The target is a PIN domain-containing protein from Actinomycetota.

Target sequence: MADRPPERIAVSVVTIGELRLGVLAAEDGFVRAQRLRTLSRAEALDPLPVDGEVADAWARLSLSLRVADRRMPLNDSWIAATAMAHRIPVVSQDNDYDDVPGVMVLRV

Starting nanobody, numbered sequentially along its chain: QVQLQESGGGLVQAGGSLRLSCAASGNISSIDIMGWYRQAPGKEREFVAGIRGSSTFYADSVKGRFTISRDNAKNTVYLQMNSLKPEDTAVYYCAAISLREGEAYWGQGTQVTVSS

Predicted complex (target, then binder):
């Protein structure tokens, strides 16, 4: 039962942007402080950029969704593409990633 | 370093309720988020509910039916599941996320089966 090894996780720069938006939009000081702590910790994970490998994964994902007549919000699709390109779980503030094979997104 | 132990699963009729527990032990000071994920046969693991500090988050499919809560003294997170449906049938996994360490920790899972 014992040792389930931990999974390494990453964060997309797109998620960093969403976290920054949440800090800017916070109307309550306590909420803003909590969001700022989360943002600071996520930034320390060396956020993965939207680079050529992510763009390639995004194009493949987008075609797959089109063929399947499925939709995914734009930001979510870039975050999923990051997870696909790097083959690593990524964190997100949203959870529209159900039933995308090989993609693991952890809600934060 | 962090161990998570789920409990509370079982067989229940549609419309029924269950309460899942997840006890955390080990080096838990770095944990930022705790939550629940589930995996039905042949499907990918999906988010159910999470708690970060005093903030709670839910998947759309469970809002209004499930409630996540935390007992800080016991380092235990609970998932109260009401109005259960057959589509809620899955193995439920407790997760703990450390952004500081860049790691996610998982429990072994507990089976929830909802019969019609």
């Amino acid at each position: 039962m014992a040792d389930r090894p931990p999974e390494r996780i990453a964060v997309s720069v797109v998620t960093i942007g969403e976290l920054r938006l949440g800090v800017l939009a916070a109307e309550d000081g306590f909420v803003r402080a909590q969001r700022l702590r989360t943002l600071s910790r996520a930034e320390a994970l060396d956020p993965l950029p939207v680079d050529g490998e992510v763009a390639d994964a995004w194009a493949r994902l987008s075609l797959s969704l089109r063929v399947a007549d499925r939709r995914m919000p734009l930001n979510d699709s870039w975050i999923a593409a990051t997870a696909m390109a790097h083959r690593i779980p990524v964190v997100s503030q949203d959870n529209d990633y159900d039933d995308v094979p090989g993609v693991m997104v952890l809600r934060v | 370093q962090v161990q998570l132990q789920e409990s509370g699963g079982g067989l229940v009729q549609a419309g029924g309720s269950l309460r899942l527990s997840c006890a955390a032990s080990g080096n838990i000071s770095s944990i930022d988020i705790m939550g629940w994920y589930r995996q039905a046969p042949g499907k990918e693991r999906e988010f159910v509910a999470g708690i970060r500090g005093s903030s709670t988050f839910y998947a759309d499919s469970v809002k209004g039916r499930f409630t996540i809560s935390r007992d800080n003294a016991k380092n235990t997170v609970y998932l109260q599941m009401n109005s259960l449906k057959p589509e809620d049938t899955a193995v439920y996994y407790c997760a703990a996320i450390s952004l500081r360490e860049g790691e996610a920790y998982w429990g072994q899972g507990t089976q929830v089966t909802v019969s019609s």

Every structure and outcome here comes from comparing computed predictions, and none is measured.

## Round 1

Is predicted binding tighter, looser or the same with R52Q+A104D? Much looser, with no reliable pose, so the starting design remains the baseline. Binder Arg52 only grazes target Thr38 and Val108, while binder Ala104 forms a backbone hydrogen bond with target Glu7. Aspartate may be repelled by that glutamate, though neither replacement is tested alone.

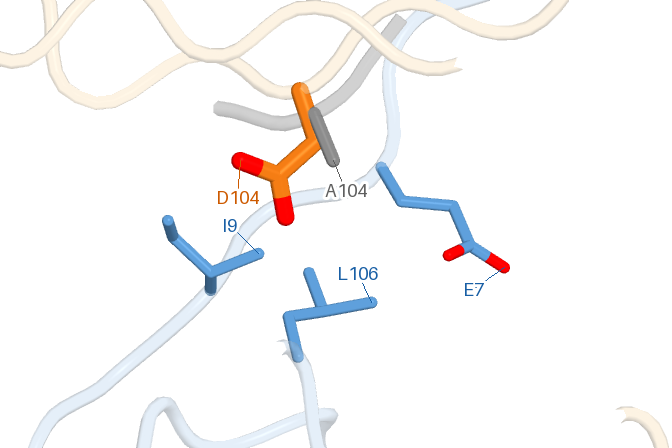
A104D overlaid on the baseline pose near target Glu7, Ile9 and Leu106, with the old side chain gray, the new orange and the target blue. Here and below, any dashes link polar atoms that lie close in one sampled model; only those that persist from model to model count as bonds in the text.

## Round 2

If R52M+S54W is the only change, does binding stay the same? No, it is predicted to fall sharply. The binder's CDR2 loop loses the charge of Arg52 and gains a bulky ring at Ser54, which has no lasting target contact. Such sparse contacts leave the loss unexplained.

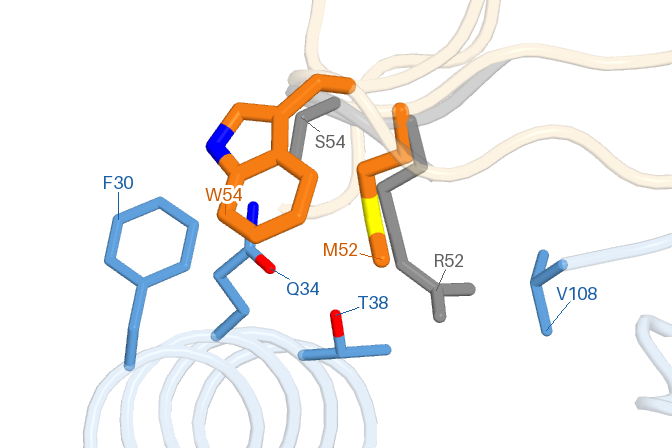
R52M+S54W overlaid near target Phe30, Gln34, Thr38 and Val108.

## Round 3

Would you expect D32L+G53L+S98T to destabilise the complex? Yes, the prediction is a severe loss of stability. Binder Asp32 makes a salt bridge with target Arg41, which leucine cannot keep. That is a plausible cause, since binder Gly53 has no steady partner and Ser98 only brushes target Ile9.

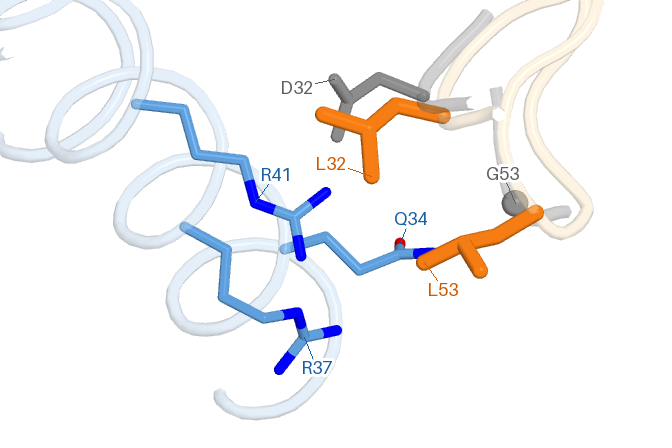
D32L+G53L overlaid near target Gln34, Arg37 and Arg41.

## Round 4

What is your verdict on I97F+G102N+A104D: tighter, looser or unchanged? Predicted binding is far looser. In the binder's CDR3, Ile97 rests against target Leu106 and Val108, while Gly102 and Ala104 bond to the backbone of target Ile9 and Glu7. Larger side chains may prevent the close approach that this backbone pairing needs.

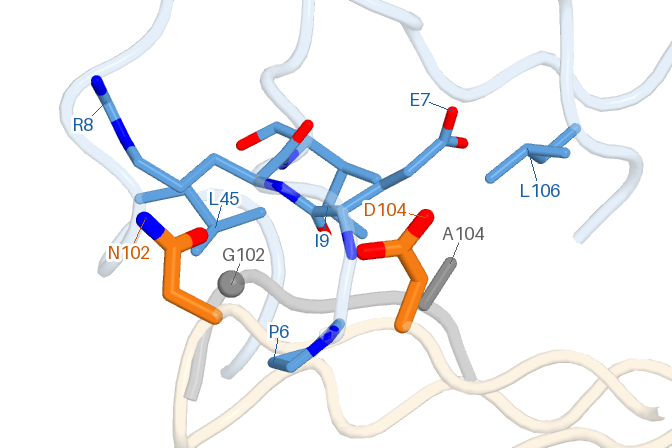
G102N+A104D overlaid near target Glu7, Arg8, Ile9 and Leu45.

## Round 5

With F57W+I97S as the only difference, does binding hold steady? No, it is predicted to drop steeply. Binder Phe57 lies against target Arg107, where tryptophan needs more room. Small, polar serine at binder position 97 probably gives up the hydrophobic contact with target Leu106 and Val108.

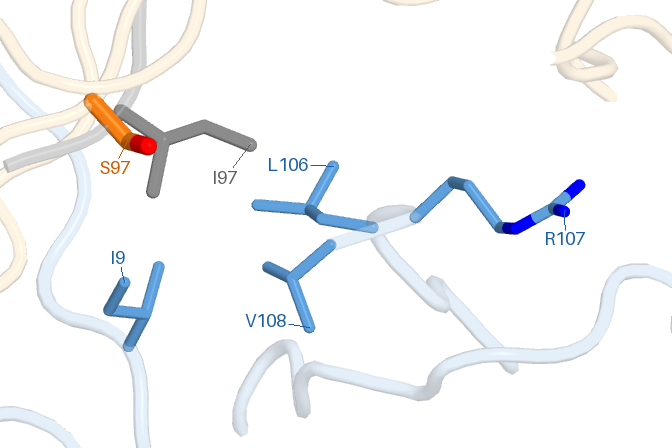
I97S overlaid near target Ile9, Leu106, Arg107 and Val108.

## Round 6

Is I97W+S98T likely to destabilise the complex? Yes, the modelled complex is greatly weakened. Tryptophan keeps binder position 97 hydrophobic but may be too large for the space beside target Leu106 and Val108. Threonine adds a branch next door and could share the blame.

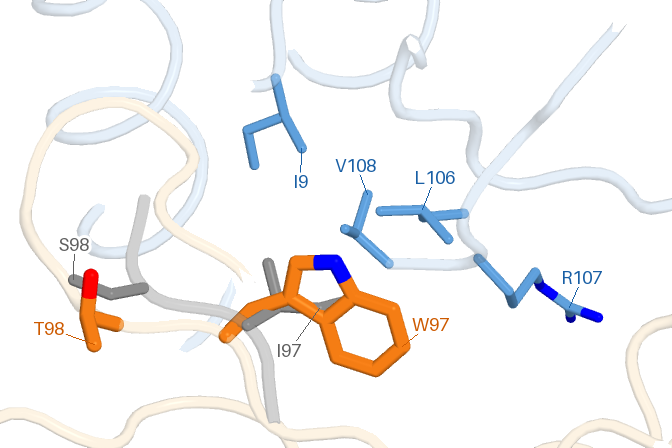
I97W+S98T overlaid near target Ile9, Leu106 and Val108.

## Round 7

Does R52T+A59R tighten binding, loosen it or leave it alone? It loosens predicted binding greatly. Binder Arg52 skims target Thr38 and Val108, and binder Ala59 just reaches target Asn95. With such light contacts before and no dependable pose afterwards, the cause is unclear.

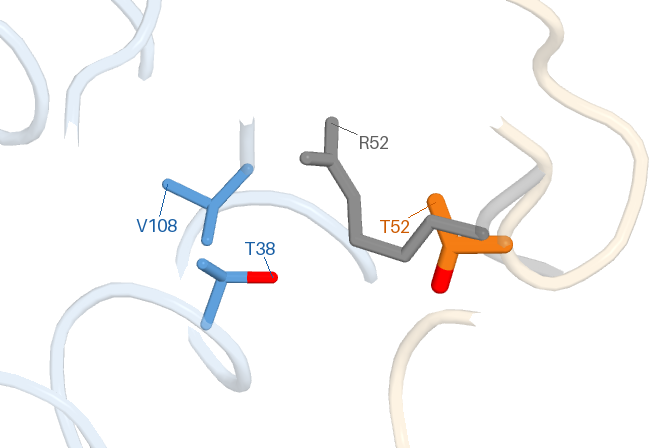
R52T overlaid near target Thr38 and Val108.

## Round 8

Would binding be unchanged after L99I+G102W? No, computed binding is much weaker. Binder Leu99 nestles against target Arg41 and Val91, and isoleucine branches differently. The more drastic change is at binder Gly102, where a large ring may obstruct the backbone bond to target Ile9.

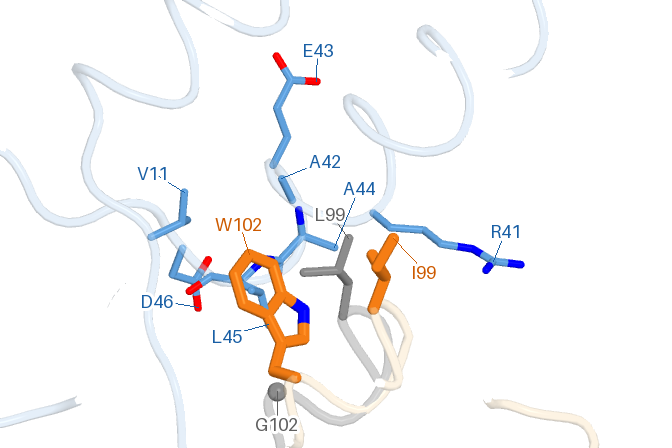
L99I+G102W overlaid near target Val11, Arg41 and Leu45.

## Round 9

Should G53D+E103M make the complex less stable? No, it is predicted to be more stable, and both replacements enter the baseline. Binder Glu103 touches only target Pro6, whereas methionine extends along Pro6, Glu7 and Arg8. A flexible, neutral chain probably suits the neighbourhood of Glu7 better than another acid.

Binder position 53 still has no steady partner. Elsewhere, target Arg4 gains contact with binder Trp106, but also comes near the like charge of binder Arg45.

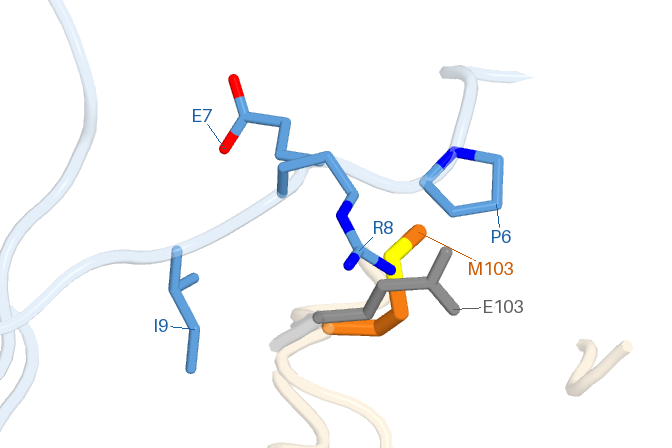
E103M beside target Pro6, Glu7, Arg8 and Ile9.

## Round 10

How would you call R52K+Y105H: tighter, looser or the same? Predicted binding is about the same, so the baseline stands. Binder Lys52 turns a glancing contact with target Thr38 into a hydrogen bond, and binder His105 meets target Pro6 as tyrosine does. Binder Met103 loses touch with target Glu7, so small effects may cancel.

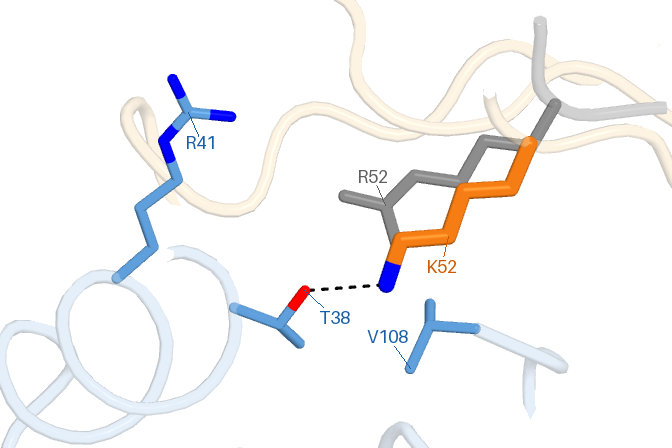
R52K beside target Thr38, Arg41 and Val108.

## Round 11

If only D32Y+G102W+A104Y separates a design from the baseline, is binding the same? No, a large decrease is predicted. Tyrosine cannot preserve binder Asp32's salt bridge to target Arg41, and aromatic rings at binder positions 102 and 104 may crowd the backbone pairing with target Ile9 and Glu7.

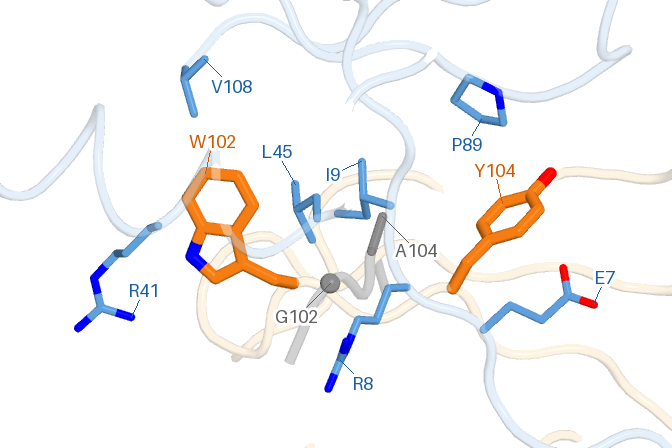
G102W+A104Y beside target Glu7, Ile9, Leu45 and Pro89.

## Round 12

Do you expect S29E+I33R+D53L to weaken the complex? No, it is predicted to strengthen it, and this design becomes the baseline. Binder Arg33 keeps isoleucine's contact with target Val108 and adds hydrogen bonds to target Gln93 and the backbone of Ser92 and Val108. Its long, positive side chain seems well suited to the oxygen atoms around the end of the target chain. Binder Leu53 now leans on target Gln34, and binder Glu29 brushes target Arg41, so the credit may be shared.

The pose also shifts. Binder Tyr37 moves its packing from target Leu106 to Val108, binder Glu44 bonds to the backbone of target Gly102, and the backbone of binder Phe47 bonds to target Asp99. Binder Arg45 leaves target Met104, and binder Glu46 escapes the like charge of target Asp98.

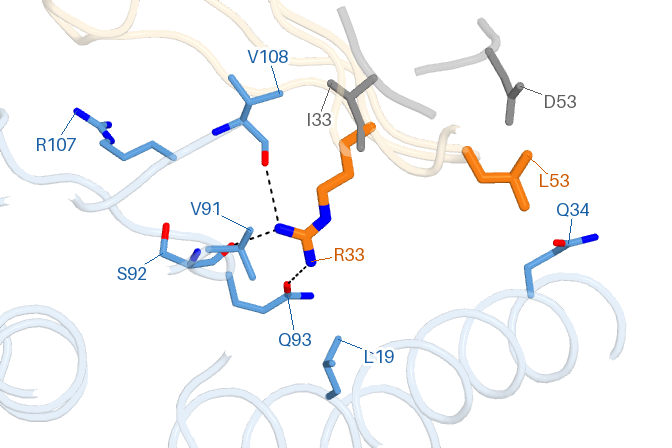
I33R+D53L beside target Gln34, Ser92, Gln93 and Val108.

## Round 13

Is binding tighter, looser or no different with M103S+A104D? Far looser, by prediction. Serine is probably too short to reproduce binder Met103's reach across target Pro6, Glu7 and Arg8, while binder Asp104 again brings an acid close to target Glu7.

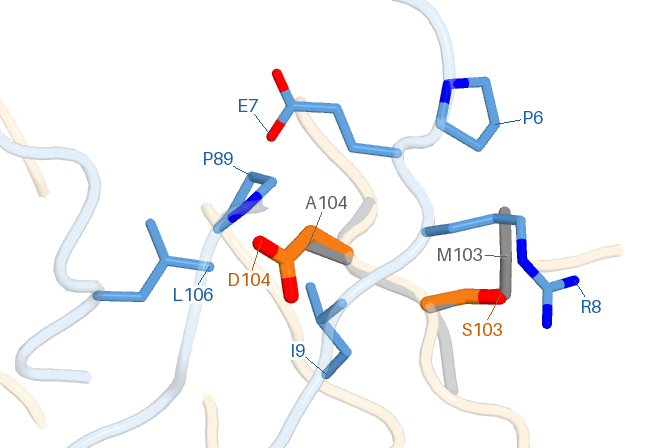
M103S+A104D overlaid near target Pro6, Glu7 and Arg8.

## Round 14

Does binding remain as it is with E29Y+A95F+L99W? No, it is predicted to decrease greatly. Binder Phe95 presses on target Val108, and binder Trp99 adds target Leu45 and Val108 to leucine's contacts. However, binder position 29 loses its light touch on target Arg41, and binder Arg33 loses its bonds to the backbone of target Ser92 and Val108, along with its packing there. The rings appear to displace interactions worth more than those they add.

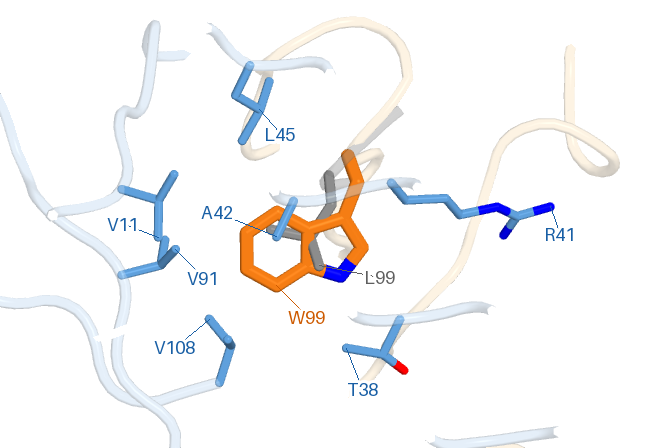
L99W beside target Arg41, Leu45, Val91 and Val108.

## Round 15

Would A95V+G102W destabilise the complex? Yes, a large loss is predicted, with no trustworthy pose. Valine modestly enlarges binder Ala95, which hardly reaches target Val108. Tryptophan at binder position 102 is the likelier culprit, since every design carrying it fares badly.

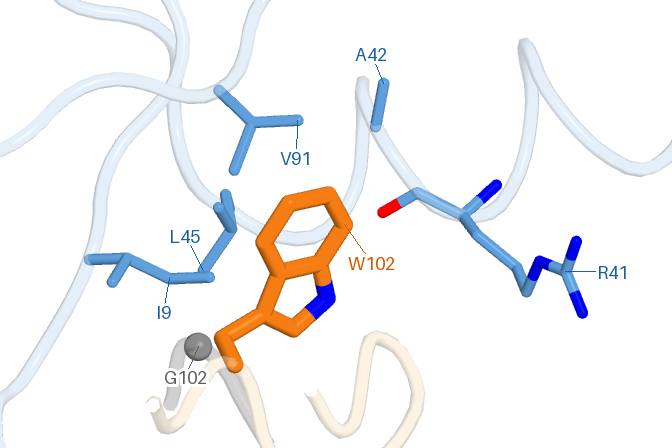
G102W beside target Ile9, Arg41, Leu45 and Val91.

## Round 16

Which way, if any, does M103F+A104D move binding? Towards much looser predicted binding. Phenylalanine is hydrophobic like binder Met103, but less able to bend along target Pro6, Glu7 and Arg8. A104D recurs in poor designs with different companions, which implicates it without isolating it.

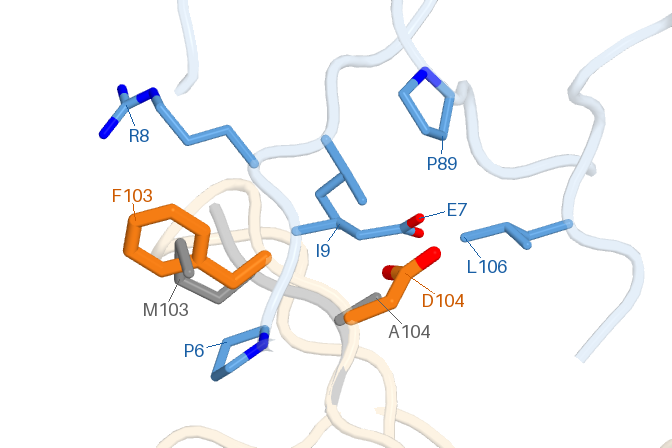
M103F+A104D overlaid near target Pro6, Glu7, Arg8 and Pro89.

## Round 17

With R33I+M103D and nothing else, is binding preserved? No, computed binding falls a long way. Isoleucine cannot make binder Arg33's hydrogen bonds to target Ser92, Gln93 and Val108, and aspartate returns a negative charge beside target Glu7. Either may contribute.

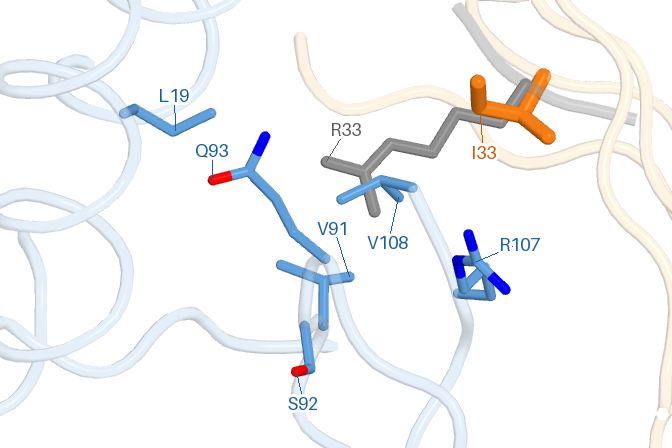
R33I beside target Ser92, Gln93 and Val108.

## Round 18

Is the complex likely to be less stable with A95M+R100Q? No, it is predicted to be more stable, and both replacements are kept. Binder Met95 reaches target Leu106 and Val108, although binder Trp106 gives up its contact with Leu106. Methionine may fit where rigid or branched side chains cannot. Binder Gln100 stays against target Arg41, exchanging arginine's like charge for a hydrogen bond, which probably helps too.

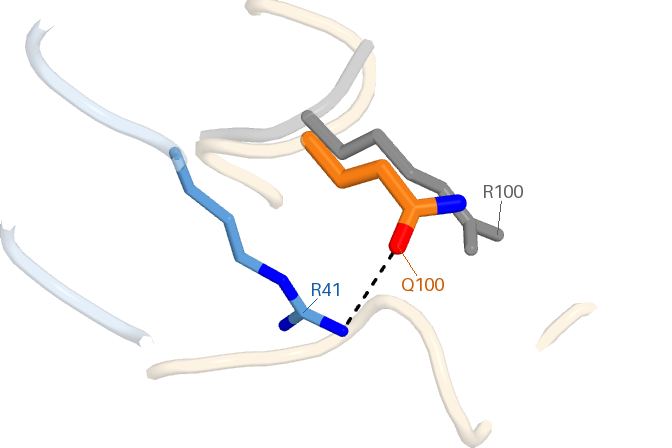
R100Q beside target Arg41.

## The resulting design

The best design carries S29E+I33R+G53L+A95M+R100Q+E103M relative to the start. It is predicted to bind far better, with a confidently modelled interface.

Final sequence: QVQLQESGGGLVQAGGSLRLSCAASGNIESIDRMGWYRQAPGKEREFVAGIRLSSTFYADSVKGRFTISRDNAKNTVYLQMNSLKPEDTAVYYCMAISLQEGMAYWGQGTQVTVSS

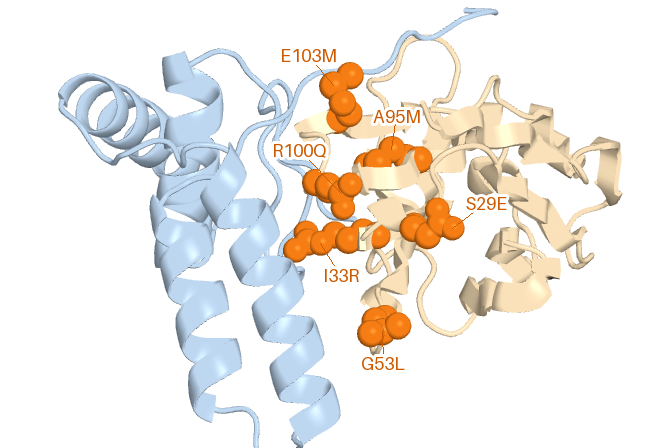
The whole final complex, with the target pale blue, the binder pale orange and side chains that differ from the start as orange spheres.

The predictions favor a CDR3 that pairs its backbone with target Glu7 and Ile9, using small Gly102 and Ala104 with flexible Met103 between them. They also favor medium-sized hydrophobic residues, binder Met95, Ile97 and Leu99, across target Leu45, Val91, Leu106 and Val108.

Around this core, target Arg41 is best met by an acid at binder position 32 and a neutral, polar residue at 100. Binder Arg33 and Arg52 donate hydrogen bonds to target Ser92 and Gln93, binder Leu53 covers target Gln34, and framework residues Tyr37, Glu44, Phe47 and Trp106 add packing and hydrogen bonds.

The predictions disfavor bulk at binder position 102, acid or bulk at 104, acid at 103, and large rings at 95, 97 or 99. Because the replacements always come in groups, each of these preferences remains an inference.